Target, a DUF3304 domain-containing protein from Burkholderiaceae: MKNIKRWGSLLLLAGVTVFAVGRACSQETYGPYHVTGYNYTDRNIAAFDIDDFGAGYSRAHKIGGGGGITCCLDIPKHAKTLHIKVALGLTWEQFDKNLPNETYETDIPVPDLPNKHEGYIEFHFLPGRKIEAKWVDFPTTPHIPSATS

Starting minibinder: MVNKELFLKRIKKTKKRVKREIKNASKEYKEKVLSLFKHFLNELLKAIDEGRTSEEVFDYFLEHYGDVFSGDSFLSKMQSAFLFIYEQAEKN

Co-folded model of the target and the binder:
């Protein structure tokens, strides 16, 4: 009957190990960060997601910057990339035909994070479906060029 | 000047789309989405009656609803559809 007591001890140790590992993984993030997007393209951005975190819209060619500020994004400490999914605003044809939003996805590098606990991550949506991210201590509200030629 | 008849026609189409897209969502989420839908509609109807431009409406929504959608890109897409329809009805 000695084997039953040994099995009981092994199950206890395995349970504790799994619980401790789960807690350690959930605590290893940078942030939380506020998120905003700036749109330098000719299409409205209806929404974008950073991994599974949903962020707001950005109007095309809006002078004075992007959409709303969304809180809050946590970034895993070991993440090398952010997966960005963008939903473009509907065109008239897409609206009339009851079509879904056009989407695109890309991976970008996690930006340098000078502050591990707070700040803003600005996402810049550039022509050619390019996206750049930058940490800032306060939103920059960059000048976004007009669409007029 | 926003064309109110065109705005309402297109919002009806948008409501049908929203209902279809949330069909399988929880009852709680459906109530949240449709409550917010009604709220956006009422705010924009007021904006039409007050003669507000699409730019003024965008700025108002940015100021007042920026954090409401934290983590929910569907609500952002719904808001975007309302603002798009307002802008297009302003042009027509």
């Amino acid at each position: 009957m000695k084997n039953i007591k040994r099995w009981g001890s092994l199950l206890l140790l395995a349970g504790v190990t799994v619980f401790a590992v789960g807690r350690a993984c959930s605590q290893e993030t940078y942030g939380p960060y506020h998120v905003t997007g700036y749109n330098y393209t000719d299409r409205n951005i209806a929404a974008f997601d950073i991994d599974d975190f949903g962020a707001g819209y950005s109007r095309a060619h809006k002078i004075g910057g992007g959409g709303g500020i969304t809180c809050c994004l946590d970034i895993p400490k070991h993440a090398k990339t952010l997966h960005i999914k963008v939903a473009l605003g509907l065109t008239w044809e897409q609206f009339d035909k009851n079509l879904p939003n056009e989407t695109y996805e890309t991976d970008i590098p996690v930006p340098d994070l000078p502050n591990k606990h707070e700040g803003y991550i600005e996402f810049h949506f550039l022509p050619g479906r390019k996206i750049e991210a930058k940490w800032v201590d306060f939103p920059t509200t960059p000048h976004i060029p007009s669409a007029t030629s | 000047m926003v064309n109110k008849e065109l705005f309402l026609k297109r919002i009806k189409k948008t409501k049908k789309r929203v209902k279809r897209e949330i069909k399988n969502a929880s009852k709680e989420y459906k109530e949240k989405v449709l409550s917010l839908f009604k709220h956006f509609l009422n705010e924009l109807l007021k904006a039409i009656d007050e003669g507000r431009t699409s730019e003024e409406v965008f700025d108002y929504f940015l100021e007042h609803y920026g954090d409401v959608f934290s983590g929910d890109s569907f609500l952002s897409k719904m808001q975007s559809a309302f603002l798009f329809i307002y802008e297009q009805a302003e042009k027509n």

All structures and changes in binding were predicted computationally, and none was confirmed by measurement.

## Candidate 1

The substitution p.Glu87Tyr, in helix 4 of the binder, was predicted to destabilize the complex relative to the starting design. Neither sequence could be placed reliably on the target, so the comparison was uncertain and no contact explained it. The starting design remained the running best.

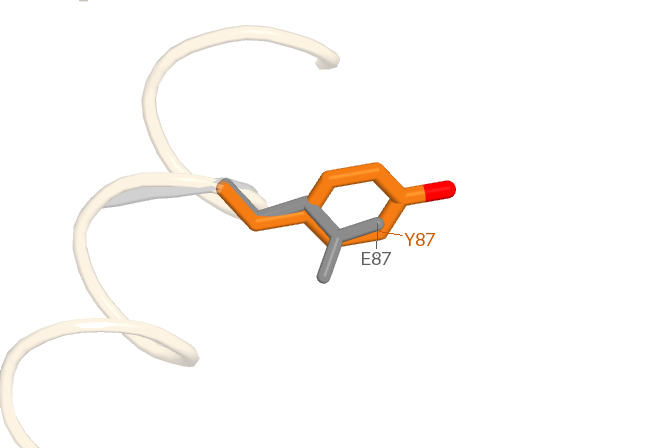
Close-up of p.Glu87Tyr with the earlier binder superposed on the new pose, old side chain gray and new orange; target residues, blue in other close-ups, were too distant to draw. These views use one predicted model apiece and draw its polar contacts as dashes; some don't hold up in repeat predictions, and the text doesn't count them.

## Candidate 2

With p.Arg10Ala in helix 1, the binder was predicted to bind far more tightly. It now adopted a defined position, with Ala10 against target Phe95. A methyl group probably allowed the helix to approach this aromatic ring, whereas a long, charged arginine would have been difficult to accommodate. This candidate became the running best.

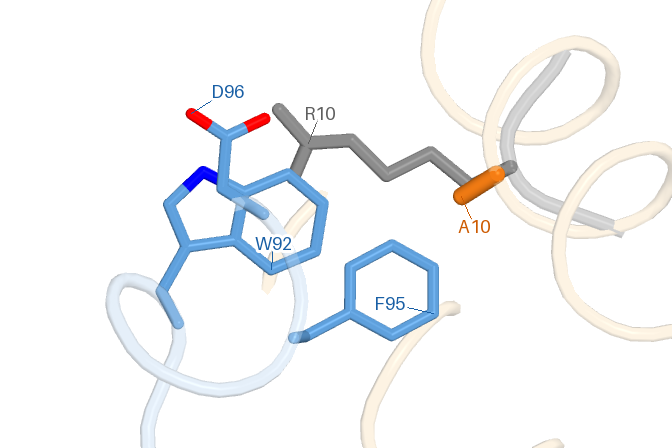
The p.Arg10Ala site with target Trp92, Phe95 and Asp96.

## Candidate 3

Introducing p.Ile85Trp into helix 4 was predicted to destabilize the complex severely. Ile85 had rested against target Phe95, the same residue contacted by binder Ala10, and the variant no longer had a reliable binding mode. The indole was probably too bulky for this closely fitted hydrophobic patch. Ile85 was retained.

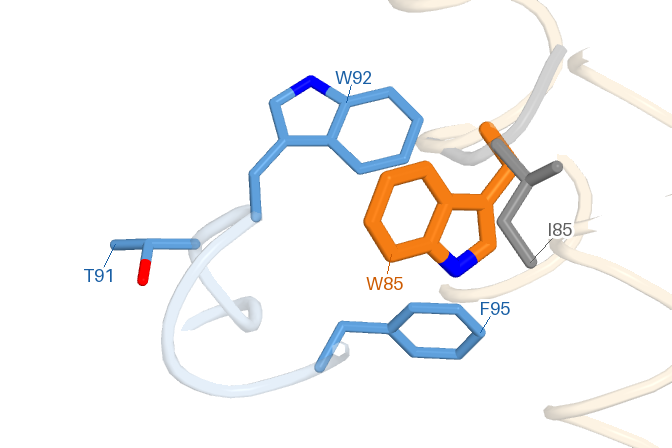
The p.Ile85Trp site with target Thr91, Trp92 and Phe95.

## Candidate 4

The helix 3 variant p.Phe58Lys + p.Asp67Phe was predicted to bind much more weakly than the running best. Phe58 had lain against target Tyr57, Arg59, Lys62 and Gly66, while Asp67 had only grazed target Ile69. The variant could not be positioned with confidence. Exchanging an aromatic ring for a positive charge beside basic target residues may have been unfavorable, but the substitutions were not tested separately. Both were discarded.

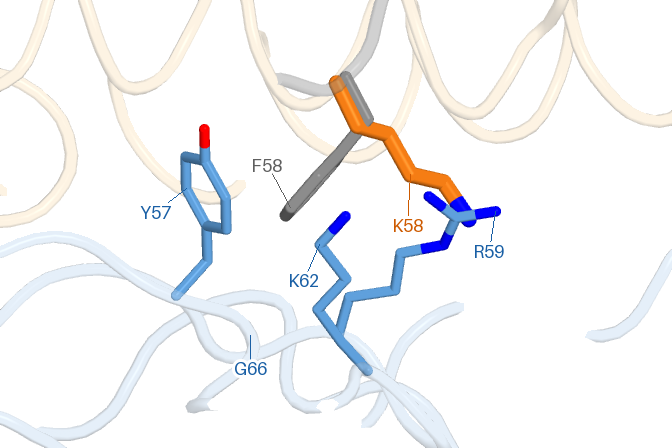
The p.Phe58Lys site, with the variant superposed on the earlier pose, and target Tyr57, Arg59, Lys62 and Gly66.

## Candidate 5

In helix 4, p.Phe82Leu was predicted to stabilize the complex. Neither side chain made persistent contact with the target, although binder Ser70 gained packing against target Thr70. The contacts offered no direct explanation; the smaller leucine may have adjusted how the binder's helices fitted together. Leu82 joined Ala10 in the running best.

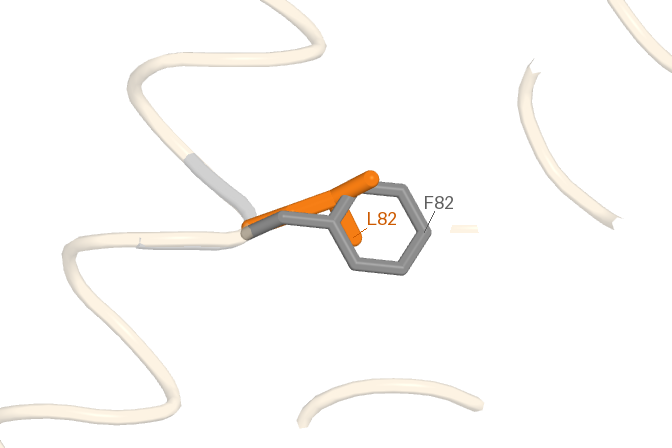
The p.Phe82Leu site, with the earlier binder superposed on the new pose and no target residue near enough to draw.

## Candidate 6

Together, p.Arg17Glu + p.Leu75Ile were predicted to destabilize the complex strongly. In helix 1, Arg17 had formed hydrogen bonds to the target's Leu99 backbone and to its Asn101, whereas Glu17 made no lasting contact. Position 75, in helix 4, did not engage the target with either side chain. The binder shifted, and its Phe58 lost contact with target Tyr57, Lys62 and Gly66. Glutamate cannot replace arginine as a hydrogen-bond donor, which suggested a cause, although an internal effect of Ile75 was not excluded. Neither substitution was kept.

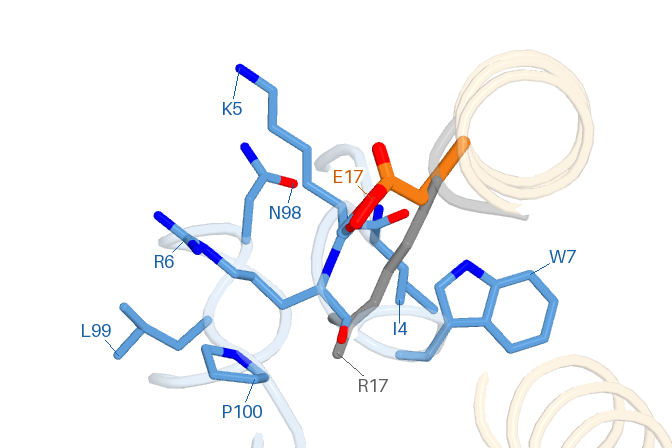
The p.Arg17Glu site with nearby target residues, including Trp7, Asn98, Leu99 and Pro100.

## Candidate 7

A binder carrying p.Ser54Arg in helix 3 was predicted to bind far more weakly. Ser54 had made only marginal contact with target Arg59, and Arg54 found no stable partner. Binder Phe58 also separated from target Lys62 and Gly66, and binder Gln79 lost its hydrogen bond to target Tyr57. A large cation near this basic patch may have disturbed the neighboring contacts. The running best was unchanged.

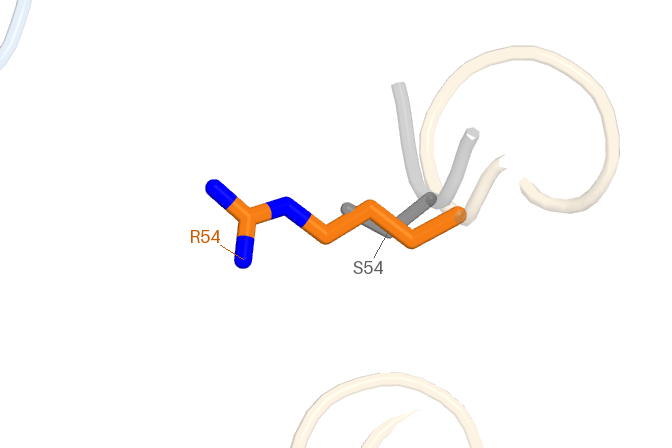
The p.Ser54Arg site, with no target residue close enough to be shown.

## Candidate 8

The combination p.Ser70Trp + p.Ser73Gln was predicted to destabilize the complex. In the loop before helix 4, Ser70 had contacted target Thr70 and hydrogen-bonded to the backbone of target Cys71. Trp70 bonded instead to the target's Ile69 backbone and lay against its Thr70 and Cys71. In helix 4, Gln73 preserved the serine's hydrogen bond to target Asp49 and added packing there.

Binder Glu55 also gained contact with target Lys62, and binder Phe69 with target Gly56 and Tyr57. These additions did not explain the outcome, though the larger side chains may have introduced strain. Both serines were retained.

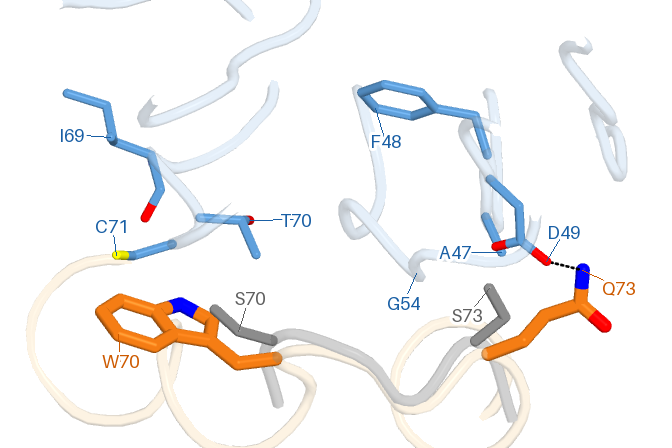
The p.Ser70Trp + p.Ser73Gln sites with target residues including Asp49, Ile69, Thr70 and Cys71.

## Candidate 9

On its own, p.Ser73Lys was predicted to destabilize the complex greatly. A salt bridge replaced the hydrogen bond to target Asp49, but binder Ser70 lost its bond to the target Cys71 backbone, and binder Ser80 lost contact with target Tyr57. Consistent with the glutamine variant, this suggested that the start of helix 4 needed a short side chain more than a complementary charge. Ser73 stayed in place.

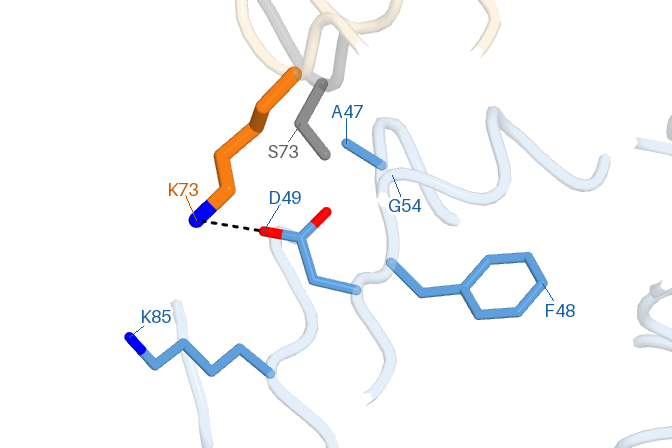
The p.Ser73Lys site with target Ala47, Phe48, Asp49, Gly54 and Lys85.

## Candidate 10

The helix 1 variant p.Lys13Tyr was predicted to bind much more weakly. Lys13 had run alongside target Phe95 and Asp96 and hydrogen-bonded to their backbones, whereas Tyr13 maintained no contact. The binder moved, losing the packing of its Ser70 against target Thr70 and the hydrogen bond from its Gln79 to target Tyr57. A rigid, neutral ring presumably could not mimic a flexible amine reaching carbonyls near the end of the target helix. Lys13 was kept.

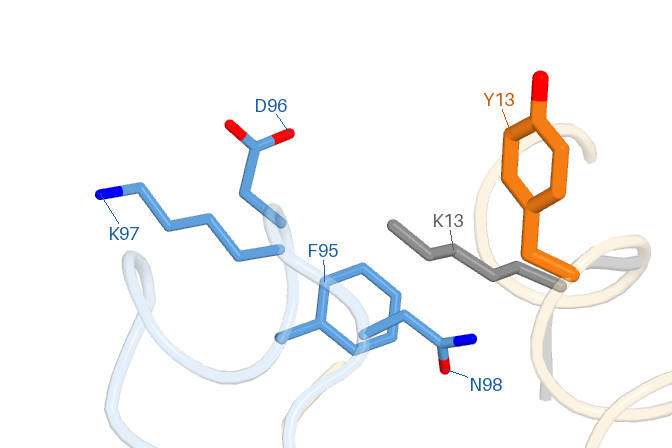
The p.Lys13Tyr site with target Phe95, Asp96, Lys97 and Asn98.

## Candidate 11

With p.Phe69Lys + p.Ser80Phe, the binder was predicted to bind more tightly. At the end of helix 3, Phe69 had lacked a consistent target partner; Lys69 extended along target Gly56, Tyr57 and Gly67 and hydrogen-bonded to the Gly67 backbone. In helix 4, Phe80 kept the serine's contacts with target Ala46 and Tyr57 and also reached Asn44. Binder Phe58 meanwhile withdrew from target Tyr57, Lys62 and Gly66.

Lysine plausibly suited the accessible backbone of this glycine-rich surface, and phenylalanine could cover more area than serine, but this comparison did not separate their contributions. Both entered the running best.

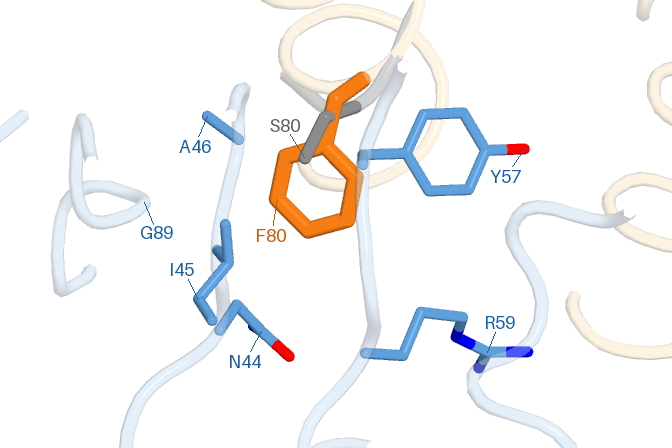
The p.Ser80Phe site with target Asn44, Ile45, Ala46, Tyr57, Arg59 and Gly89.

## Candidate 12

The pair p.Leu6Thr + p.Lys77Phe was predicted to leave the stability of the complex essentially unchanged. In helix 1, Leu6 had rested against target Trp92, which Thr6 only brushed. In helix 4, the packing of Lys77 against target Ala46 and Ala87 gave way to glancing contacts of Phe77 with target Ala46, Ala47 and Asn101.

Elsewhere, binder Ala10 reached target Trp92, and binder Lys13 and Ser76 gained hydrogen bonds to target Asn98 and the Gly56 backbone, respectively. Binder Arg17 lost its bond to target Leu99. Gains and losses may have offset each other, and the pair was not carried forward.

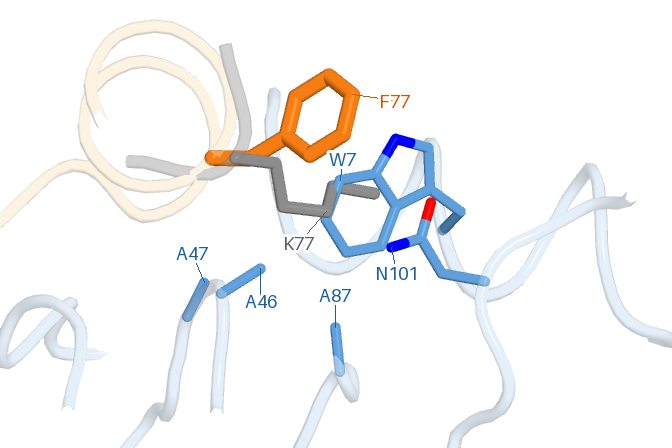
The p.Lys77Phe site with target Trp7, Ala46, Ala47, Ala87 and Asn101.

## Candidate 13

Relative to the running best, p.Ser70Lys + p.Phe80Ser was predicted to bind more weakly. Lys70 touched target Thr70 but lacked the serine's hydrogen bond to the target Cys71 backbone. Ser80 still met target Ala46 and Tyr57 but no longer reached Asn44. Either loss could have mattered, and the return of binder Phe58 to target Tyr57, Lys62 and Gly66 apparently did not compensate. Neither substitution was adopted.

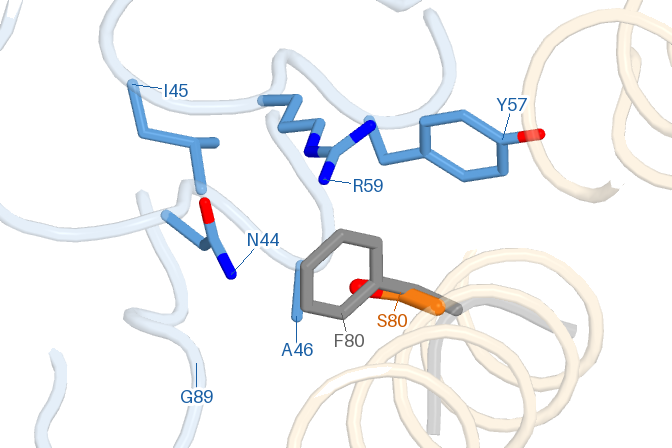
The p.Phe80Ser site with target residues including Asn44, Ala46 and Tyr57.

## Candidate 14

The single substitution p.Phe80Asn was predicted to destabilize the complex. Like serine, Asn80 contacted target Ala46 and Tyr57 without reaching Asn44. Binder Leu62 gained packing against target Tyr57, and binder Ser76 and Gln79 gained hydrogen bonds to the target's Gly56 backbone and Tyr57, respectively. Because only position 80 changed, the outcome suggested that broad aromatic packing there outweighed these additions. Phe80 was retained.

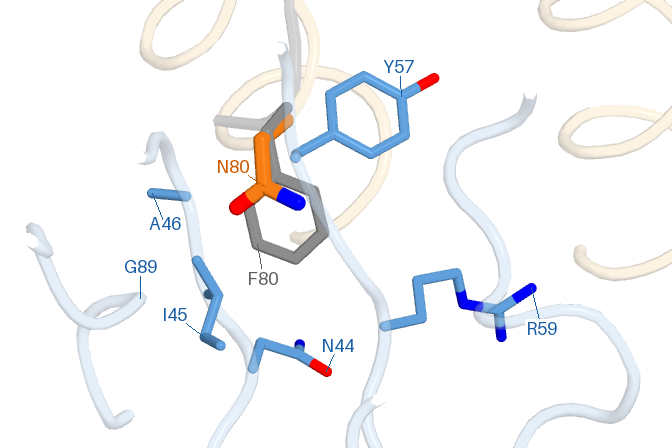
The p.Phe80Asn site with target residues including Asn44, Ala46 and Tyr57.

## Candidate 15

With p.Phe58Tyr in helix 3, the binder was predicted to bind about as tightly as before. Both rings lay against target Arg59, and the added hydroxyl made no new interaction, suggesting that the shared ring supplied the contact. The running best kept Phe58.

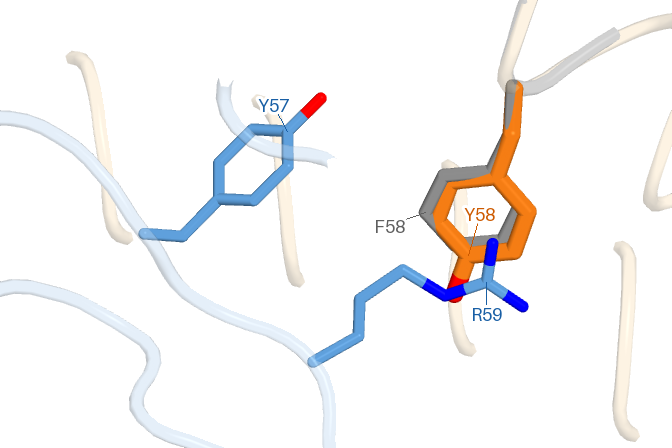
The p.Phe58Tyr site with target Tyr57 and Arg59.

## Overall best design and target preferences

Candidate 11 ranked highest, carrying p.Arg10Ala + p.Phe69Lys + p.Ser80Phe + p.Phe82Leu. It had a confidently modelled interface and was predicted to bind far more tightly than the starting design.

Final sequence: MVNKELFLKAIKKTKKRVKREIKNASKEYKEKVLSLFKHFLNELLKAIDEGRTSEEVFDYFLEHYGDVKSGDSFLSKMQFALLFIYEQAEKN

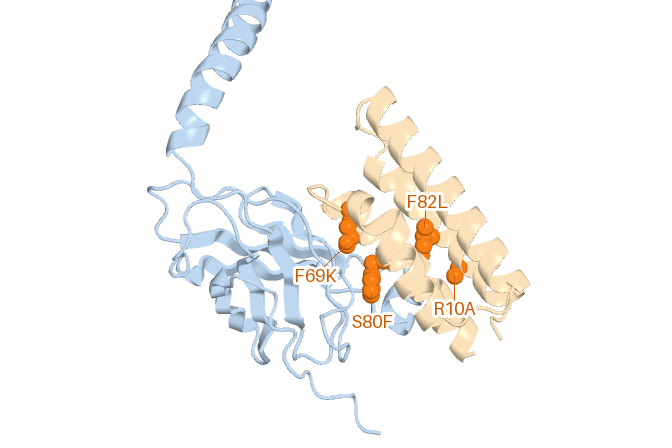
The whole final complex, with the target pale blue, the binder pale orange and side chains differing from the start as orange spheres.

The predictions favored a closely fitted hydrophobic surface around target Trp92 and Phe95. Binder Ala10 and Ile85 met Phe95, while binder Leu6, Phe84 and Gln88 contacted Trp92. Nearby, the long, basic donors Lys13 and Arg17 of the binder reached the target backbone, and Lys13 formed a salt bridge with target Asp96.

Around target Tyr57, the favored binder combined an aromatic residue at position 80 with lysine at 69, although the lysine was never tested alone. Either phenylalanine or tyrosine suited position 58. Acidic residues complemented the adjacent basic patch, with binder Glu55 pairing with target Arg59 and Lys62, and binder Glu87 with Arg59. Small polar residues suited the close approach of the loop and helix 4: binder Ser70 and Ser76 bonded to the target backbone, and Ser73 to target Asp49. Away from the interface, leucine was preferred to phenylalanine at binder position 82.

The predictions argued against binders with arginine at 10 or 54, tryptophan at 85, tyrosine at 13, a small polar residue at 80 or lysine at 73. Larger residues at 70 and glutamate at 17 were also disfavored, though only tested in combinations. Additional contacts, even a salt bridge, did not by themselves bring tighter predicted binding.